Side-chain changes in a minibinder against a YwqK family antitoxin

The target is a toxin-antitoxin system YwqK family antitoxin from Bacteroidales: MKRLTLLLLLVPFLSGAQNNVTEKNGLYLDSNGKPFTGTYQEYFENGQVKSQMEIVQGLLNGQVKVYFPSGELNEIRSYIKGEKSGRWETWNAQGVKVAEANFLNGKKNGKWYVWDEKGTLRYDMTYRMGEKSGTWIIYNDKGLETSRKEY

The starting design is a minibinder of 67 residues: MEDDDLEIFELQEALTEELLRRQKELGLDSVSTRPFREGFANPELYRAFKTFAMMNGVTIPISDILE

The site lies mostly on the target's strands. Binder helix 1 sits against target Y123, W136, I138 and K149. Helix 3 covers a nonpolar patch around target V98, W112 and V114, with charged residues at its edges, and helix 4 rests on the target loop carrying F68 and P69. Every structure and every effect on binding described here is computed by a predictive model, and none is measured. Each variant is compared with the parent sequence, meaning the best design up to that point.

The first variant makes the change T51V in helix 3, where the threonine rests against target V98. With T51V, predicted binding improves, and the change enters the parent sequence. The valine lies against the same V98. The two side chains have nearly the same shape, so the gain probably comes from replacing a hydroxyl with a methyl group on a nonpolar surface.

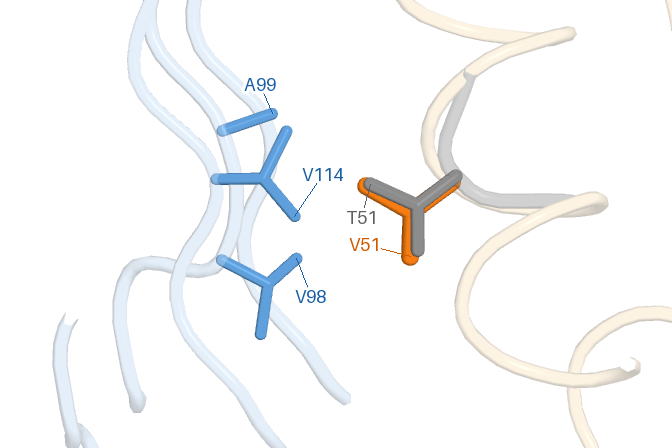
T51V beside target V98, A99 and V114, with the old side chain gray, the new one orange and target residues blue. Throughout, dashed lines are the polar contacts of just the one model drawn; a bond that most other predictions lack is treated as absent in the text.

G57Y changes the loop after helix 3, where the glycine only grazes target R77, K84 and W88. The model estimates that G57Y greatly diminishes binding. It finds no reliable placement for this variant, so new contacts cannot be read. A tyrosine ring may be too bulky here, or the turn may need backbone angles that glycine adopts most easily.

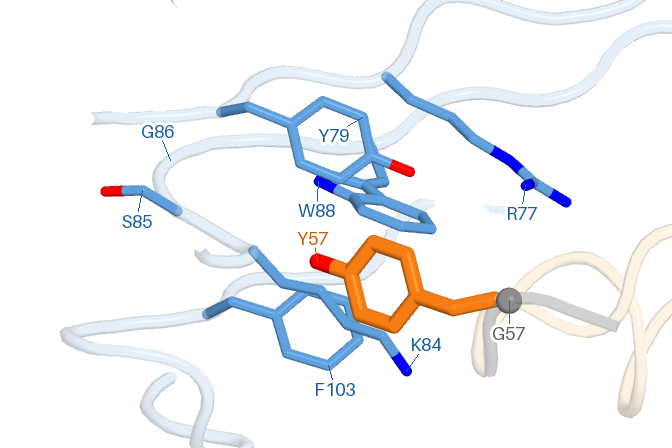
G57Y laid onto the parent's pose, near target R77, K84 and W88.

V58I and I65L come together. The backbone of binder V58 hydrogen-bonds to target R77, and I65 in helix 4 leans on target F68. The predicted consequence of the pair is weaker binding. I58 keeps the backbone bond, while L65 leaves F68 and only brushes target N74. Lost packing against the aromatic ring is a plausible cause, although neither change is tested alone.

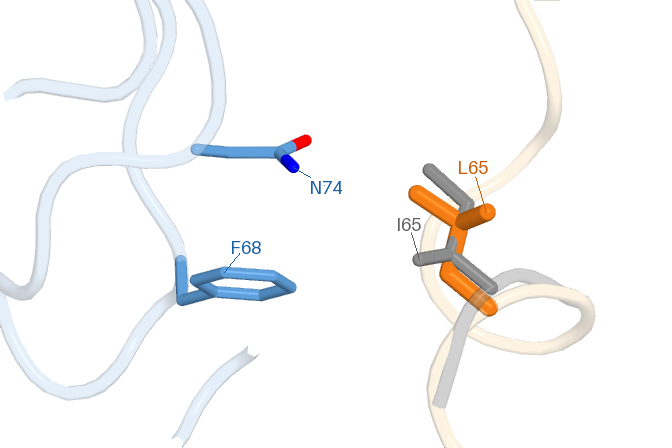
I65L with target F68 and N74.

R47N replaces a helix 3 arginine that lies against target E117 and forms a salt bridge with it. Placed in the parent sequence, R47N shifts predicted binding sharply for the worse. The bound arrangement becomes uncertain. Asparagine is short and neutral, so it probably supplies neither the reach nor the charge that suits this acidic loop.

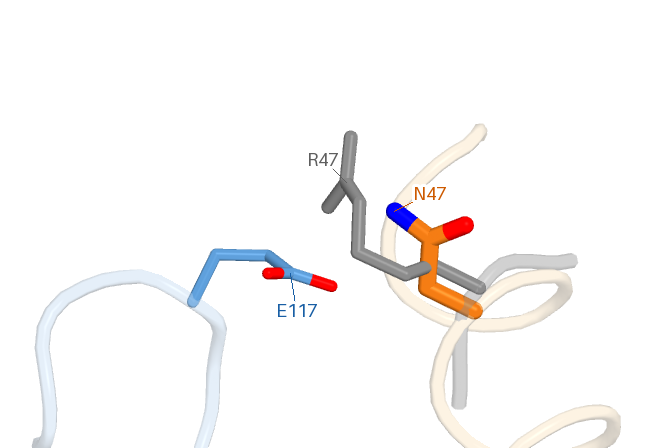
R47N with target E117.

The next variant combines M54R and I62Q. Binder M54 contacts target E75 and T90 and bonds through its backbone to R77, while binder I62 sits on target P69. Modeling suggests that with both changes the binder loses much of its affinity. No dependable complex emerges. Both changes put polar groups where nonpolar ones were packed, and the arginine might also be repelled by target R77, but their effects cannot be separated.

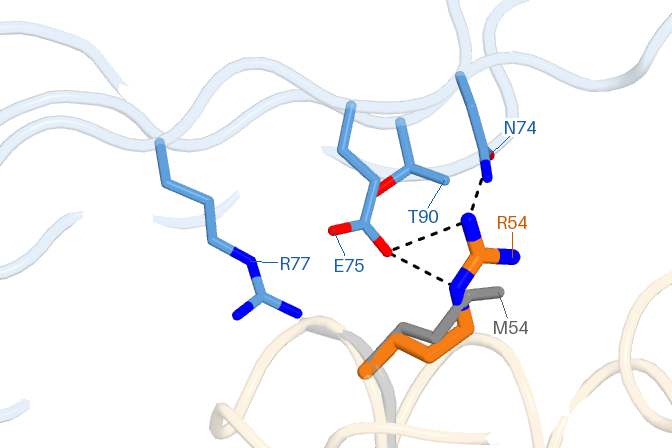
M54R among target N74, E75, R77 and T90.

I62N alters only the helix 4 isoleucine that covers target P69. This variant is flagged for a large drop in predicted affinity. The model cannot settle on how it docks. A small amide is probably a poor partner for the proline ring, which suggests that nonpolar packing at binder position 62 matters even when M54 is intact.

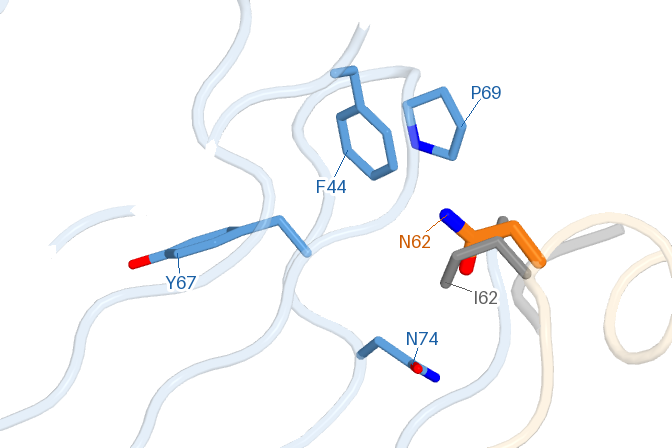
I62N near target F44, Y67, P69 and N74.

D5S falls early in helix 1, where the aspartate touches target I138 and S147 and hydrogen-bonds to T146. With D5S, predicted binding weakens severely, and the binder's position is no longer well defined. Serine can form hydrogen bonds, but it is shorter and uncharged, and may be unable to reproduce the carboxylate's bond to this strand.

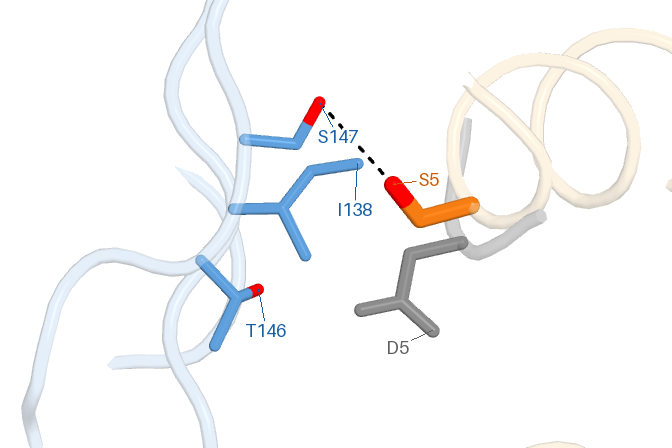
D5S with target I138, T146 and S147.

R47K is paired with V58Q. In the parent sequence, R47 forms its salt bridge with target E117, and the V58 backbone bonds to target R77. The model estimates that the pair strongly diminishes binding, and it offers no trustworthy pose. Lysine retains the positive charge, so the cause may be the loss of arginine's broad guanidinium group, a loop unsettled by glutamine, or both.

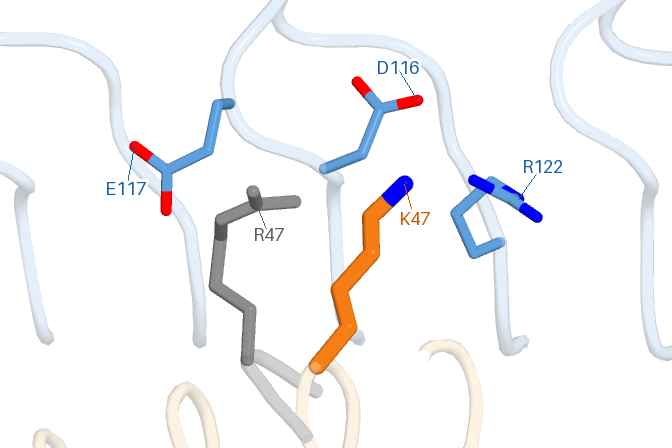
R47K laid onto the parent's pose, near target D116, E117 and R122.

E13V replaces the helix 1 glutamate that pairs with target K132. The expected consequence of E13V is much weaker binding. The modeled complex is too uncertain to show new contacts. Valine cannot form the salt bridge, and its branched side chain is less comfortable in a helix, so either property could contribute.

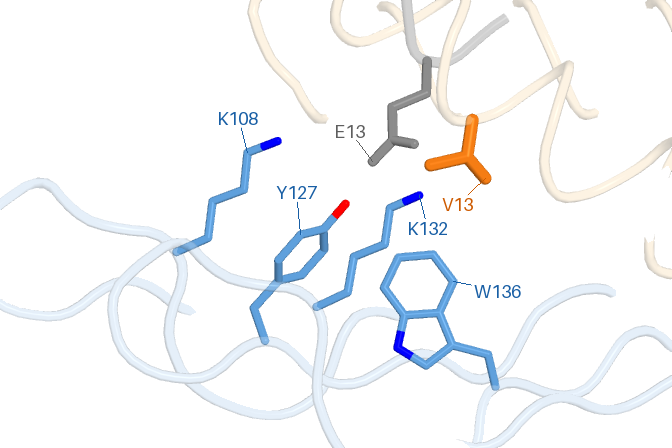
E13V near target K108, Y127, K132 and W136.

E10D shortens a helix 1 glutamate that has no consistent contact with the target. In the parent sequence, it produces a large unfavorable shift in computed binding, with no reliable docking. Direct contacts do not explain this. Aspartate favors helices less than glutamate does, so one possibility is a less stable helix 1.

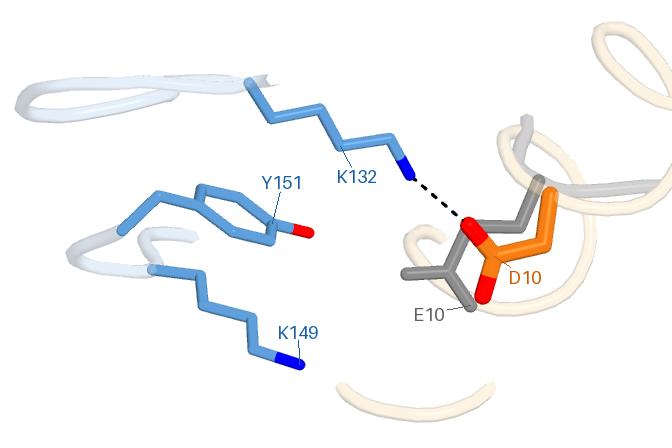
E10D with target K132, K149 and Y151.

D3L lies in the loop before helix 1, where the aspartate makes no lasting contact with the target. Modeling suggests that with D3L the binder gains affinity, and the change is carried forward. The leucine has no steady partner either, so the contacts leave the gain unexplained. Removing a charge from the binder's very acidic N-terminal stretch may ease repulsion within it.

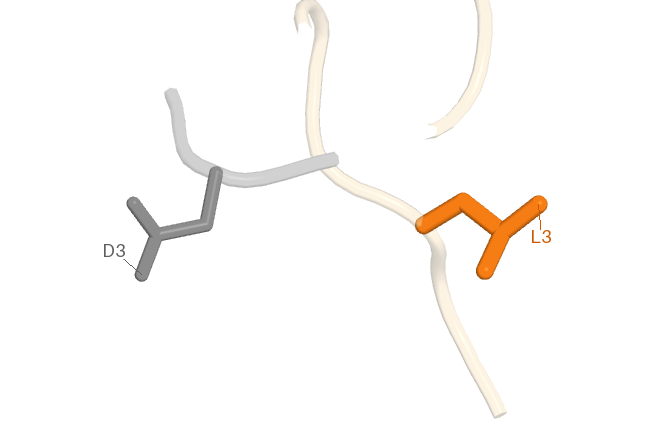
D3L, with the old binder laid onto the new pose and no target residue close enough to draw.

D5H changes the aspartate that, in this parent sequence, touches target I138 and hydrogen-bonds to T146. Predicted affinity for D5H is marked far down. The histidine still meets I138 but lacks the bond to T146, and elsewhere binder I62 loses a contact with target F44. The ring seems able to pack here without matching the polar interaction of aspartate.

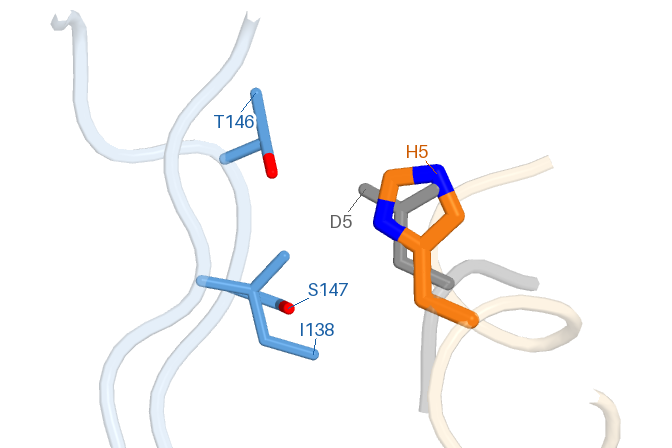
D5H with target I138, T146 and S147.

D5E lengthens that same aspartate, beside target I138 and T146, by one methylene group. With D5E, modeled binding weakens greatly. The glutamate keeps both the packing and the hydrogen bond, so the contacts do not account for the loss. Taken with serine and histidine, it suggests that this position needs the particular length of aspartate as well as its chemistry.

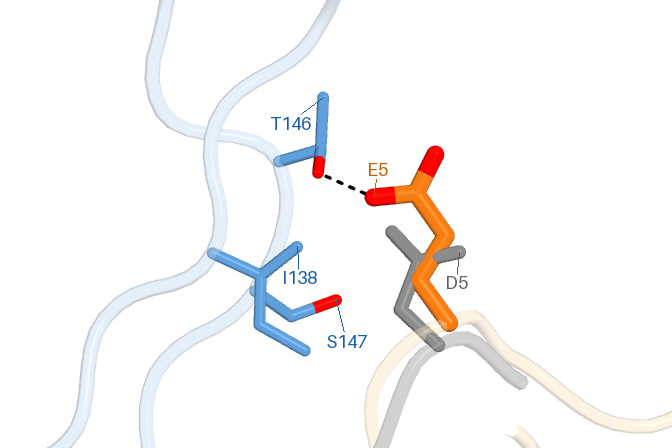
D5E with target I138, T146 and S147.

F52Y adds a hydroxyl to a helix 3 phenylalanine that touches target M125 in the starting design but has no steady partner in the current parent sequence. The model estimates that F52Y diminishes binding. The tyrosine hydrogen-bonds to target K108 and Y127 and rests on W112, and binder Q12 gains a bond to target Y123. However, binder M54 loses target T90, and binder I62 loses target F44. Accommodating the hydroxyl may shift the binder at the expense of packing elsewhere.

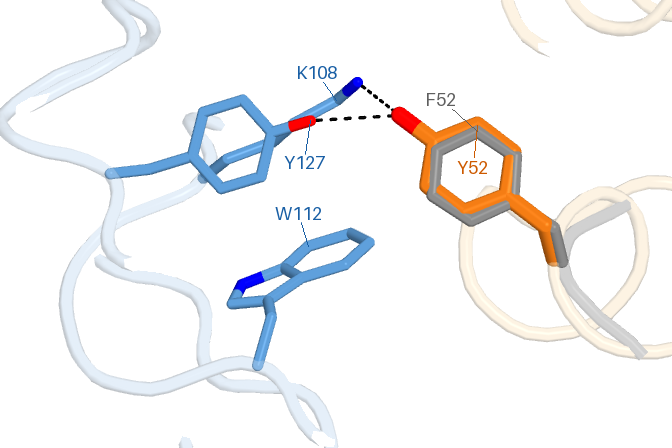
F52Y with target K108, W112 and Y127.

L6F enlarges a helix 1 leucine that lies against target K149. The predicted consequence of L6F is stronger binding, and it joins the parent sequence. The phenylalanine keeps K149 and also reaches target W136, I138, S147 and R148, while binder D5 picks up contact with S147. The broad, flat ring probably covers a stretch of strand surface that leucine leaves open.

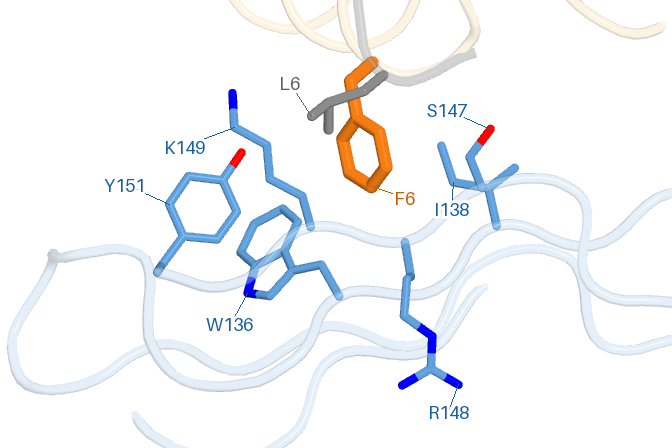
L6F among target W136, I138, S147, R148 and K149.

V51A and N56Y both alter helix 3. Binder V51 sits on target V98 and V114. Binder N56 touches target W112 and hydrogen-bonds to K108 and, through its backbone, to K84. Placed in the parent sequence, the pair shifts predicted binding far in the unfavorable direction. Y56 keeps those partners and adds a bond to target Y127, but A51 only skims target A99, and binder M54, G57 and V58 lose their backbone bonds to target R77. Alanine may leave a gap, or tyrosine may displace the adjoining loop, and this variant cannot distinguish the two.

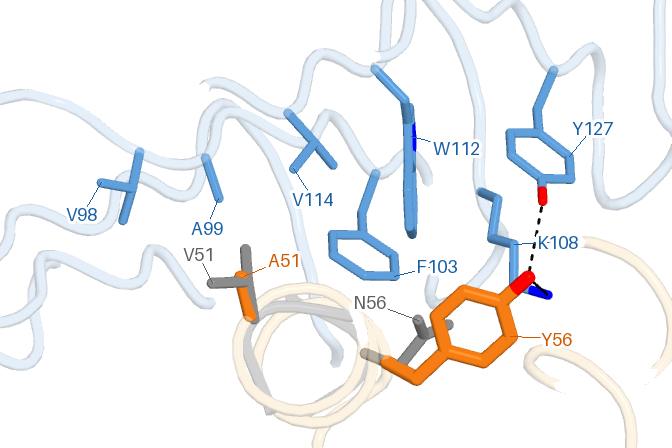
N56Y and V51A near target V98, A99, K108, W112, V114 and Y127.

F9L comes with L45D. In helix 1, F9 contacts target Y123, M125 and W136, and in helix 3, L45 makes only glancing contact with Y123. Modeling suggests that with these changes the binder gains affinity, and both are kept. L9 retains Y123 and W136 but not M125, and D45 stays at the fringe of Y123. Binder R47 gains a hydrogen bond to the backbone of target W115, and binder A48 now meets target Y123. Helix 3 may be seating more closely, though neither change can be credited alone.

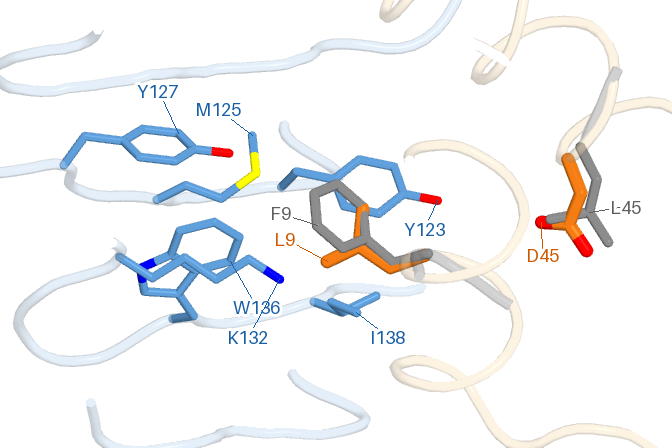
F9L and L45D near target Y123, M125 and W136.

E13D shortens the helix 1 glutamate that forms a salt bridge with target K132. Predicted affinity for E13D reads as about level, and the parent sequence keeps E13. The aspartate preserves the salt bridge, and binder E10 also pairs with K132. Set beside E13V, this suggests that negative charge matters more than length at position 13.

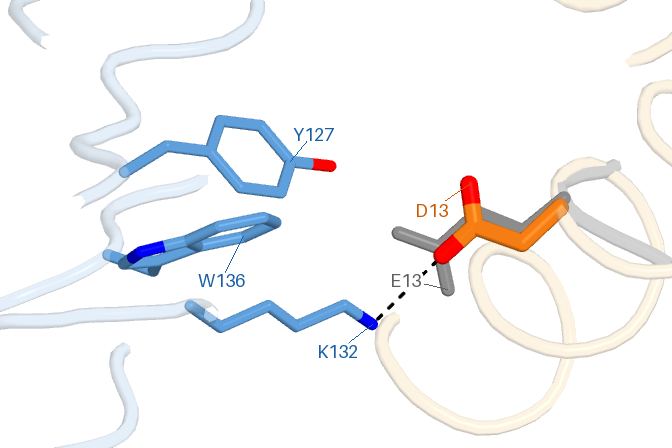
E13D with target Y127, K132 and W136.

The best design overall carries D3L, L6F, F9L, L45D and T51V. Its interface is modeled with confidence, and it is predicted to bind far better than the starting design. Its sequence is: MELDDFEILELQEALTEELLRRQKELGLDSVSTRPFREGFANPEDYRAFKVFAMMNGVTIPISDILE

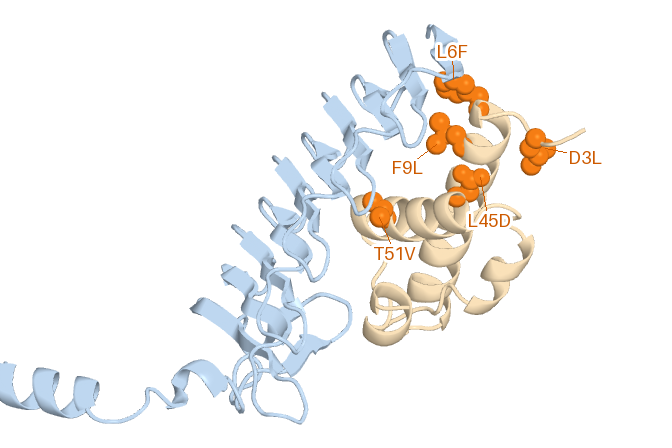
The whole final complex, with the target pale blue, the binder pale orange and side chains that differ from the start as orange spheres.

For this target, the predictions favor well-fitted nonpolar side chains bordered by specific polar contacts. On binder helix 1, that means aspartate at position 5 for target T146 and S147, phenylalanine at 6 for the surface around target W136 and I138, and an acidic residue at 13 for target K132. Leucine at 9 is favored in combination with aspartate at 45. Leucine is preferred to aspartate at 3, and glutamate to aspartate at 10, although neither has a steady target contact in the best design.

On helix 3, the predictions favor arginine at 47 for target E117 and the W115 backbone, valine at 51 over target V98 and V114, and phenylalanine at 52, which ends up against target V114, Y123 and M125. The best design also keeps binder M55, never varied here, on the patch around target W112, binder N56 bonded to target K84 and K108, and the backbone of binder M54 and V58 bonded to target R77. Glycine is favored at 57, and the isoleucines at 62 and 65 cover target P69 and F68.

The predictions argue against replacing binder D5, even with glutamate, removing the charge at 13 or 47, putting a large ring at 57, or making 62 polar. They also argue against judging a change by the hydrogen bonds it adds, since the variants with tyrosine at 52 or 56 gain such bonds, lose contacts elsewhere and are expected to bind more weakly.